Researcher: The starting design is an 86-residue minibinder: DEEEEDAEEAEKIEEYLDDVDEDKLSPKARMKRKRLKKMIKQYRAFRKKVEEDGDPILRQILRALISFIRRKYRKFKKLLAEEAAQ

Its target is a Nup160-like nuclear pore complex protein: MSESLPPHGTQGSVSVVELKRSSMMRRFSGWMPTAIRGDQSPSDRALSLAVRELEEDCFIFALCQDHKLRMWSFTEQACVLEADMLDYMPACKGVKRNPGNGHRLRLAFSPNTGLCLCVYLAVPQRGQFTVLQLVAAGNQRYSLEHISSLFTTQETLVDFSLTPTDIWGVWVDESNAAVVKYINFEDNSAGQWNQVFVQPPR

Here is the predicted structure of the unmutated complex.
């Protein structure tokens, strides 16, 4: 029973689990791996979700309001991985209550490199991206390897996407003009985003 | 309309699995049939909750689950065909 499952405080008899907004989370509290119950702590509310099929299983990834990333296995009907994103983004600490409305999770897959995940925490004046690699730990267990953490730009982030090598984002400046930038998340020693400006001329 | 088609597909898969003679299956095929039937039950329970709520994100997860079940079903039928050829 001591597998690589996330903090396995629950012996998982498992059925379908909904890792969603708080109204959805209270539906099936009895198998939650974190002891968060359907009596509804808002801390485990899923704010951003993604789904991926990997190695003969289907996984749901959830970025939750408590700043944890959780990975749920359909075949095991259990949360099999849990990680605290604040461990990678210490500048996002100090905000005791984060509304989380801008928190986002994006995935990228390459046959050569596997699955990368990018977590954005939308903390006022301190917004950060963290890029992680999902790593097989043998025997159908997984872990996360930290690749990099990066501050957002001075503009307001609208959304971003992840490729196997880069983060691409769209921001709006004070004039409501769209600004597109990208950065290689492994080769970014200067921490400087590369701009592709797409505003029409006035 | 897409969700109705997905629900009909799950029903057809379950009917096929129910019609298979378990006594004629290898132990491996018997196990895969059992797992597939369990997955279909889990899909239906989740679908019922999604229909009550209507959240678009949950609908995307539903679509991924039925797609996964469909792949497993195709592999099961391939296994049966390979074993029948022996």
């Amino acid at each position: 029973m001591s597998e690589s499952l996330p903090p396995h405080g629950t012996q998982g008899s498992v059925s379908v689990v909904e890792l969603k907004r708080s109204s959805m989370m209270r539906r099936f509290s009895g198998w939650m791996p974190t002891a968060i119950r359907g009596d509804q702590s808002p801390s485990d509310r899923a704010l951003s979700l993604a789904v991926r099929e990997l190695e003969e299983d289907c996984f749901i990834f959830a970025l939750c309001q408590d700043h944890k990333l959780r990975m749920w296995s359909f075949t095991e009907q259990a949360c099999v991985l849990e990680a605290d994103m604040l461990d990678y983004m210490p500048a996002c600490k100090g905000v005791k209550r984060n509304p989380g409305n801008g928190h986002r999770l994006r995935l990228a897959f390459s046959p050569n490199t596997g699955l990368c995940l990018c977590v954005y925490l939308a903390v006022p004046q301190r917004g950060q991206f963290t890029v992680l690699q999902l790593v097989a730990a043998g025997n159908q267990r997984y872990s996360l390897e930290h690749i990099s953490s990066l501050f957002t730009t001075q503009e307001t982030l609208v959304d971003f996407s992840l490729t196997p090598t880069d983060i691409w984002g769209v921001w709006v400046d004070e004039s409501n003009a769209a600004v597109v930038k990208y950065i290689n998340f492994e080769d970014n020693s200067a921490g400087q985003w590369n701009q592709v400006f797409v505003q029409p001329p006035r | 309309d897409e969700e109705e088609e997905d629900a009909e597909e799950a029903e057809k898969i379950e009917e096929y699995l129910d019609d298979v003679d378990e006594d004629k299956l290898s132990p491996k095929a018997r196990m895969k049939r059992k797992r597939l039937k369990k997955m279909i039950k889990q899909y239906r329970a989740f679908r019922k909750k999604v229909e009550e709520d209507g959240d678009p994100i949950l609908r995307q997860i539903l679509r991924a689950l039925i797609s996964f079940i469909r792949r497993k079903y195709r592999k099961f039928k391939k296994l049966l065909a390979e074993e029948a050829a022996q």

How does the binder sit?

Modeller: All structures and binding effects here are computational predictions, with no experimental measurements behind them. On binder helix 3, I57, I61, A64 and L65 cover the target's strand residues L49, V51, C58 and I60, along with its F74. Binder F68 lies against target loops, while R71 forms a salt bridge with target E53, and K72 and K75 with target E56. From helix 2, M39 and Q42 also reach target F74. Each variant is compared with the reference, the best design so far.

Researcher: My colleague thinks the F68Y variant binds more poorly than the reference. Is that so?

Modeller: Yes, it is predicted to bind far more poorly. Binder F68 nestles among target E53, E56, D57, C58, F74 and T75. Tyrosine adds only a hydroxyl, yet no reliable pose emerges, suggesting that this niche lacks room or a partner for it.

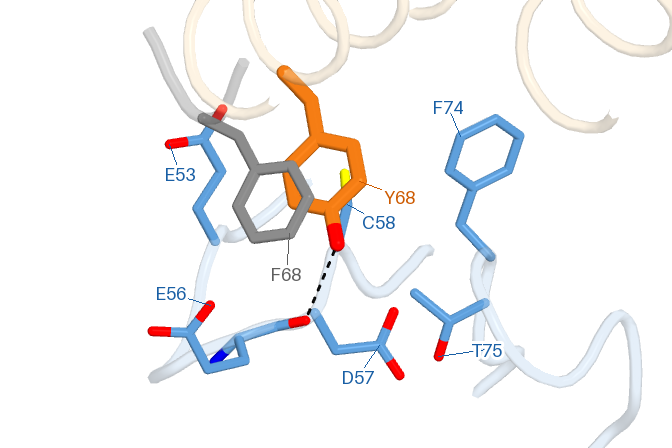
F68Y by target E53, E56, D57, C58, F74 and T75, with the old side chain gray, the new one orange and target residues blue. Dashes in these pictures mark polar contacts in a single prediction; the description keeps to bonds found in a majority of the models.

Researcher: Can the R35M variant out-bind the reference?

Modeller: No, the prediction is about a tie. R35, on binder helix 2, has no steady target contact. Methionine just grazes target T75 as the pose shifts, probably burying too little surface to matter.

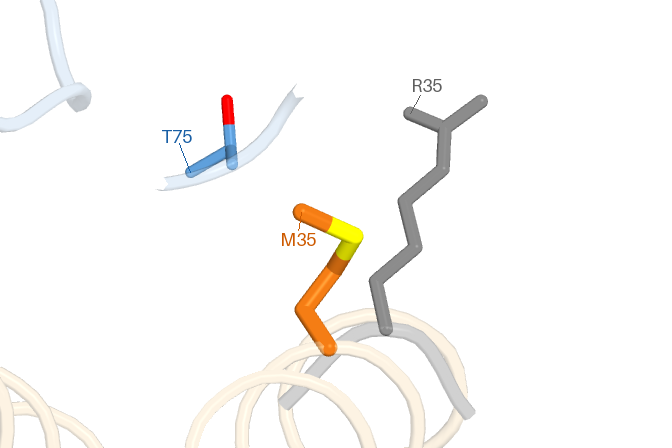
R35M with target T75.

Researcher: Does F46Y/D53T bind less or more avidly?

Modeller: Less avidly, as modelled. Neither binder F46, on helix 2, nor D53, in a loop, touches the target steadily in the reference, and the variant has no dependable pose. The contacts don't explain the decline, and neither replacement can be singled out.

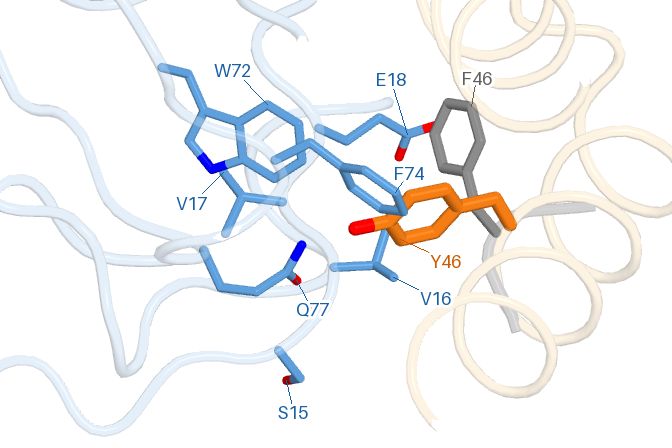
F46Y laid onto the reference pose, near target V16, W72, F74 and Q77.

Researcher: What is the expected affinity change for L58R/F68R?

Modeller: A large predicted decrease, with no convincing pose. Binder L58, on helix 3, has no steady contact to lose, whereas F68 has its whole niche. Arginine might seem suited to those acidic loops, but it gives up the flat, nonpolar ring. That is a plausible cause, though L58R may contribute.

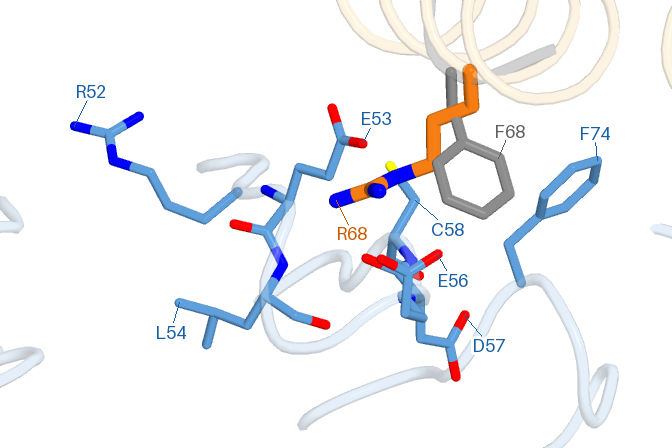
F68R laid onto the reference pose, near target E53, E56, D57, C58 and F74.

Researcher: Does K75Y improve affinity?

Modeller: No, computed affinity drops. Binder K75 pairs with target E56, while tyrosine finds no lasting contact and the pose moves. This end of helix 3 appears to benefit from positive charge facing the acidic loop.

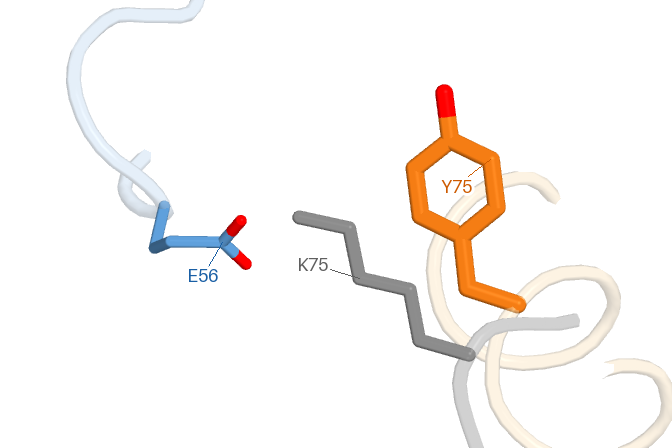
K75Y with target E56.

Researcher: Is L65D better, worse or the same for binding?

Modeller: Far worse in the prediction. Binder L65 rests on target C58 and F74, and with aspartate there is no trustworthy pose. Burying a short, charged side chain against those nonpolar groups is likely to be costly.

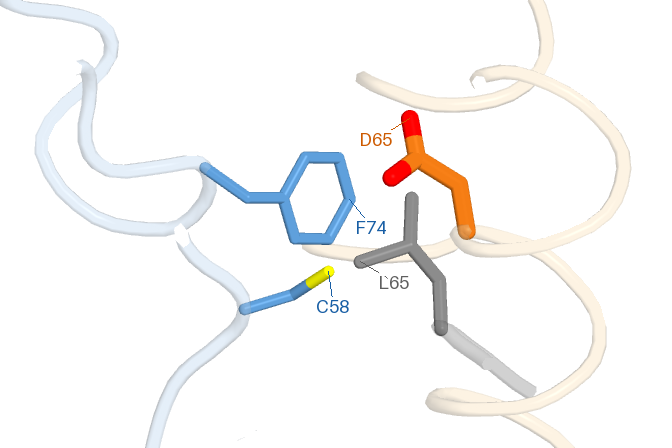
L65D with target C58 and F74.

Researcher: My colleague expects F68H to bind more poorly than the reference. Do the predictions agree?

Modeller: They do, by a wide margin. Histidine keeps an aromatic ring in the niche beside target C58 and F74, but a smaller, more polar one, and no pose can be assigned with confidence. Aromatic character alone seems insufficient.

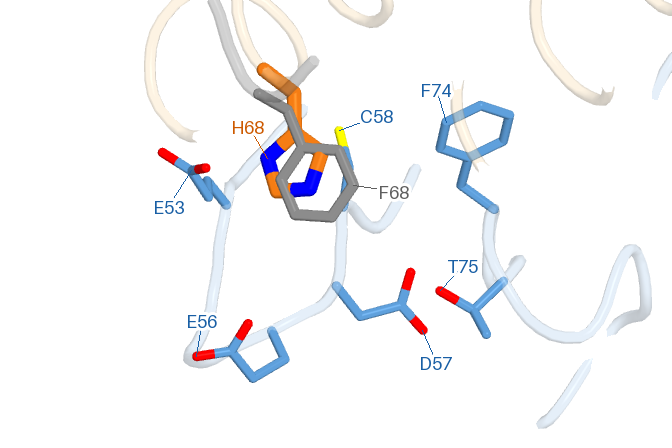
F68H with target E53, E56, D57, C58, F74 and T75.

Researcher: Can K49L out-bind the reference?

Modeller: Yes, it is predicted to, and it becomes the new reference. Neither lysine nor leucine at this helix 2 position contacts the target steadily. The pose shifts, however, and binder I61 gains packing against target V51. The benefit may be indirect, through how the helices settle.

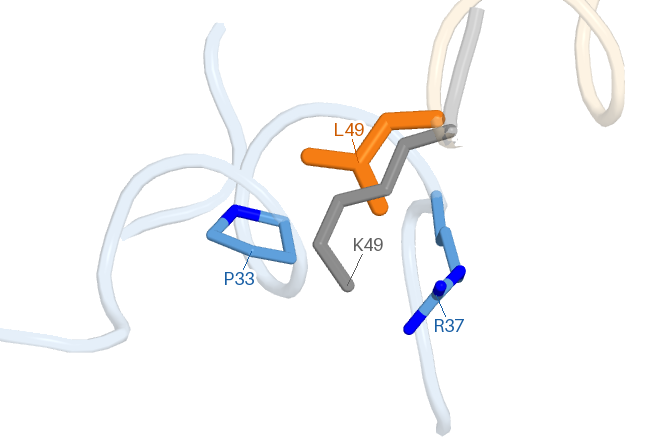
K49L near target P33 and R37, with the old binder laid onto the new pose.

Researcher: Does adding F68N make binding less or more avid?

Modeller: Much less avid, as computed, and the pose becomes uncertain. Asparagine is small and polar, and probably cannot replace the ring's packing against target C58, F74 and the acidic loop. Every replacement at binder position 68 so far is more polar than phenylalanine, which may be their shared problem.

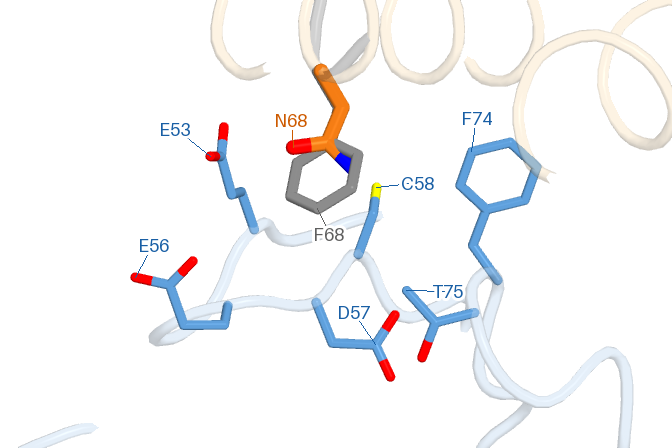
F68N laid onto the reference pose, among target E53, E56, D57, C58, F74 and T75.

Researcher: What affinity change is expected for S67N?

Modeller: A predicted increase, so the reference now carries K49L/S67N. Serine at this helix 3 position has no steady contact, and asparagine only brushes target E53. As the pose adjusts, binder R71 gains a hydrogen bond to the backbone of target L54, and binder K75 a salt bridge with target E55. Binder I61 loses target L49, and binder A64 loses target V51. The closer polar fit to the loop seems to outweigh that lost packing.

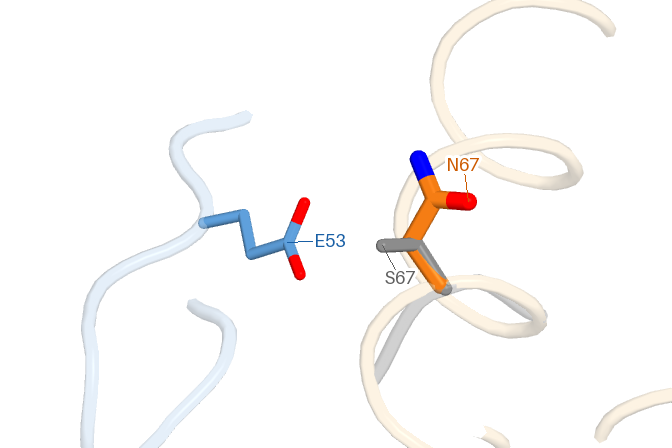
S67N near target E53, with the old binder laid onto the new pose.

Researcher: Does F46V improve affinity?

Modeller: No, modelled affinity falls sharply. In the current reference, binder F46 lies against M32 and I36 of a target helix, but valine reaches only M32. The pose shifts, and although binder A64 regains target V51, the recently gained links to target L54 and E55 disappear. The large ring may brace the binder in a position that allows them.

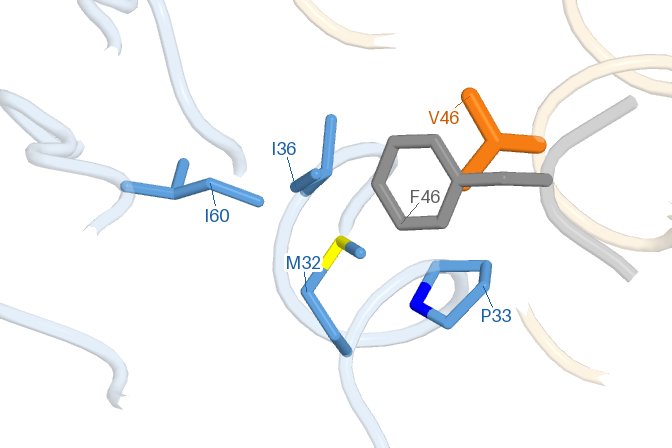
F46V with target M32, P33, I36 and I60.

Researcher: Is I57F better, worse or the same?

Modeller: It is predicted to be far worse. Binder I57 leans on target L49, whereas phenylalanine holds no steady contact. In the shifted pose, binder I61 and A64 recover their strand contacts, but binder Q60 leaves target V51, and the links to target L54 and E55 break. Shape apparently matters here as well as hydrophobicity.

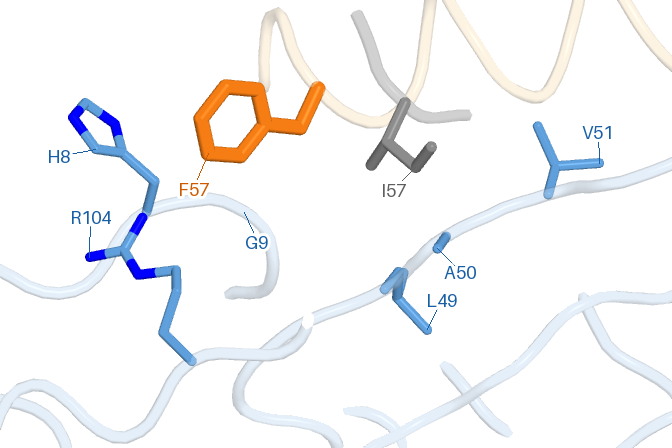
I57F near target L49, A50 and V51.

Researcher: Is my colleague correct that L65V binds more poorly than the reference?

Modeller: Yes, the predicted loss is large. Binder L65 spans target C58 and F74, while valine touches only F74, and the binder takes a different pose. Together with L65D, this suggests a need for both nonpolar character and leucine's reach.

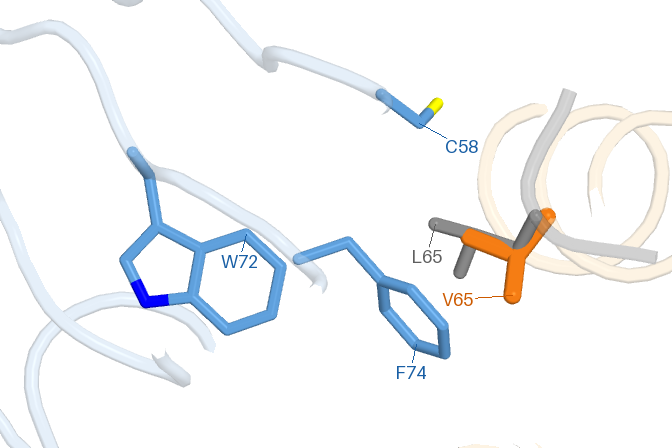
L65V with target C58, W72 and F74.

Researcher: Can M39L/F46V out-bind the reference?

Modeller: No, it is expected to fall far short. At binder position 39, leucine keeps target F74 but loses methionine's contact with T75. At position 46, valine trades target M32 and I36 for W31. The pose shifts, and new contacts, including a salt bridge from binder D55 to target R45, come with lost packing from binder Q60, I61 and I69. F46V already fares very badly alone, so the effect of M39L is unclear.

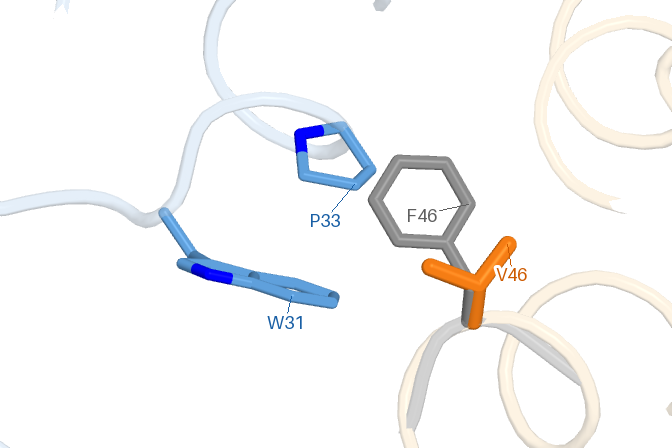
F46V near target W31 and P33, with the old binder laid onto the new pose.

Researcher: Does K34R/L58Y bind less or more avidly?

Modeller: More avidly, in the prediction, and both replacements are kept. Binder position 34, on helix 2, has no steady contact as lysine or arginine. Binder L58 touches target I36 in the reference, and tyrosine extends across both I36 and target L49, while binder A64 regains target V51. The broader ring linking the target's helix and strand is a plausible explanation, but no variant separates the two replacements.

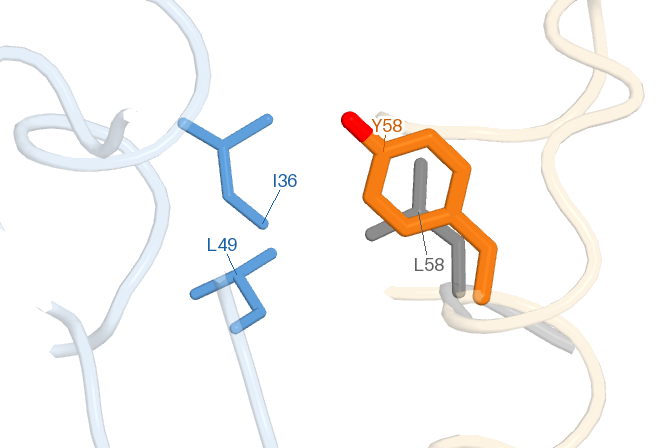
L58Y with target I36 and L49.

Researcher: Which design is best overall?

Modeller: K34R/K49L/L58Y/S67N, which has a confidently modelled interface and is predicted to bind far better than the start: DEEEEDAEEAEKIEEYLDDVDEDKLSPKARMKRRRLKKMIKQYRAFRKLVEEDGDPIYRQILRALINFIRRKYRKFKKLLAEEAAQ

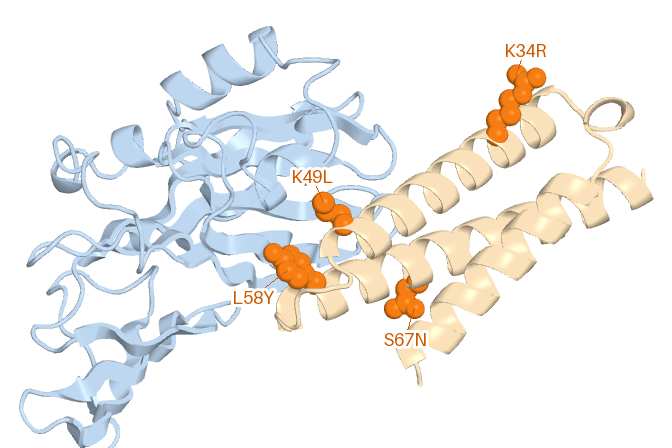
The final complex, with the target pale blue, the binder pale orange and side chains that differ from the start as orange spheres.

Researcher: What does this target want from a binder?

Modeller: The predictions favor a nonpolar core along helix 3: phenylalanine at 68 in the loop niche, leucine at 65 across target C58 and F74, and isoleucine at 57 on target L49. Binder I61 and A64 add strand packing, and M39, Q42 and I69 surround target F74.

They also favor hydrophobic cover for the target's helix. In the final design, binder F46 meets target M32 and I36, binder L49 now reaches target P33, I36 and R37, and binder Y58 spans target I36 and L49. The acidic loop, target E53 to E56, is matched by positive side chains at binder 71, 72 and 75, with asparagine preferred to serine at 67.

The predictions argue against more polar residues at binder 68, charge at 65, shortening 46 or 65 to valine, phenylalanine at 57, and giving up the positive charge at 75.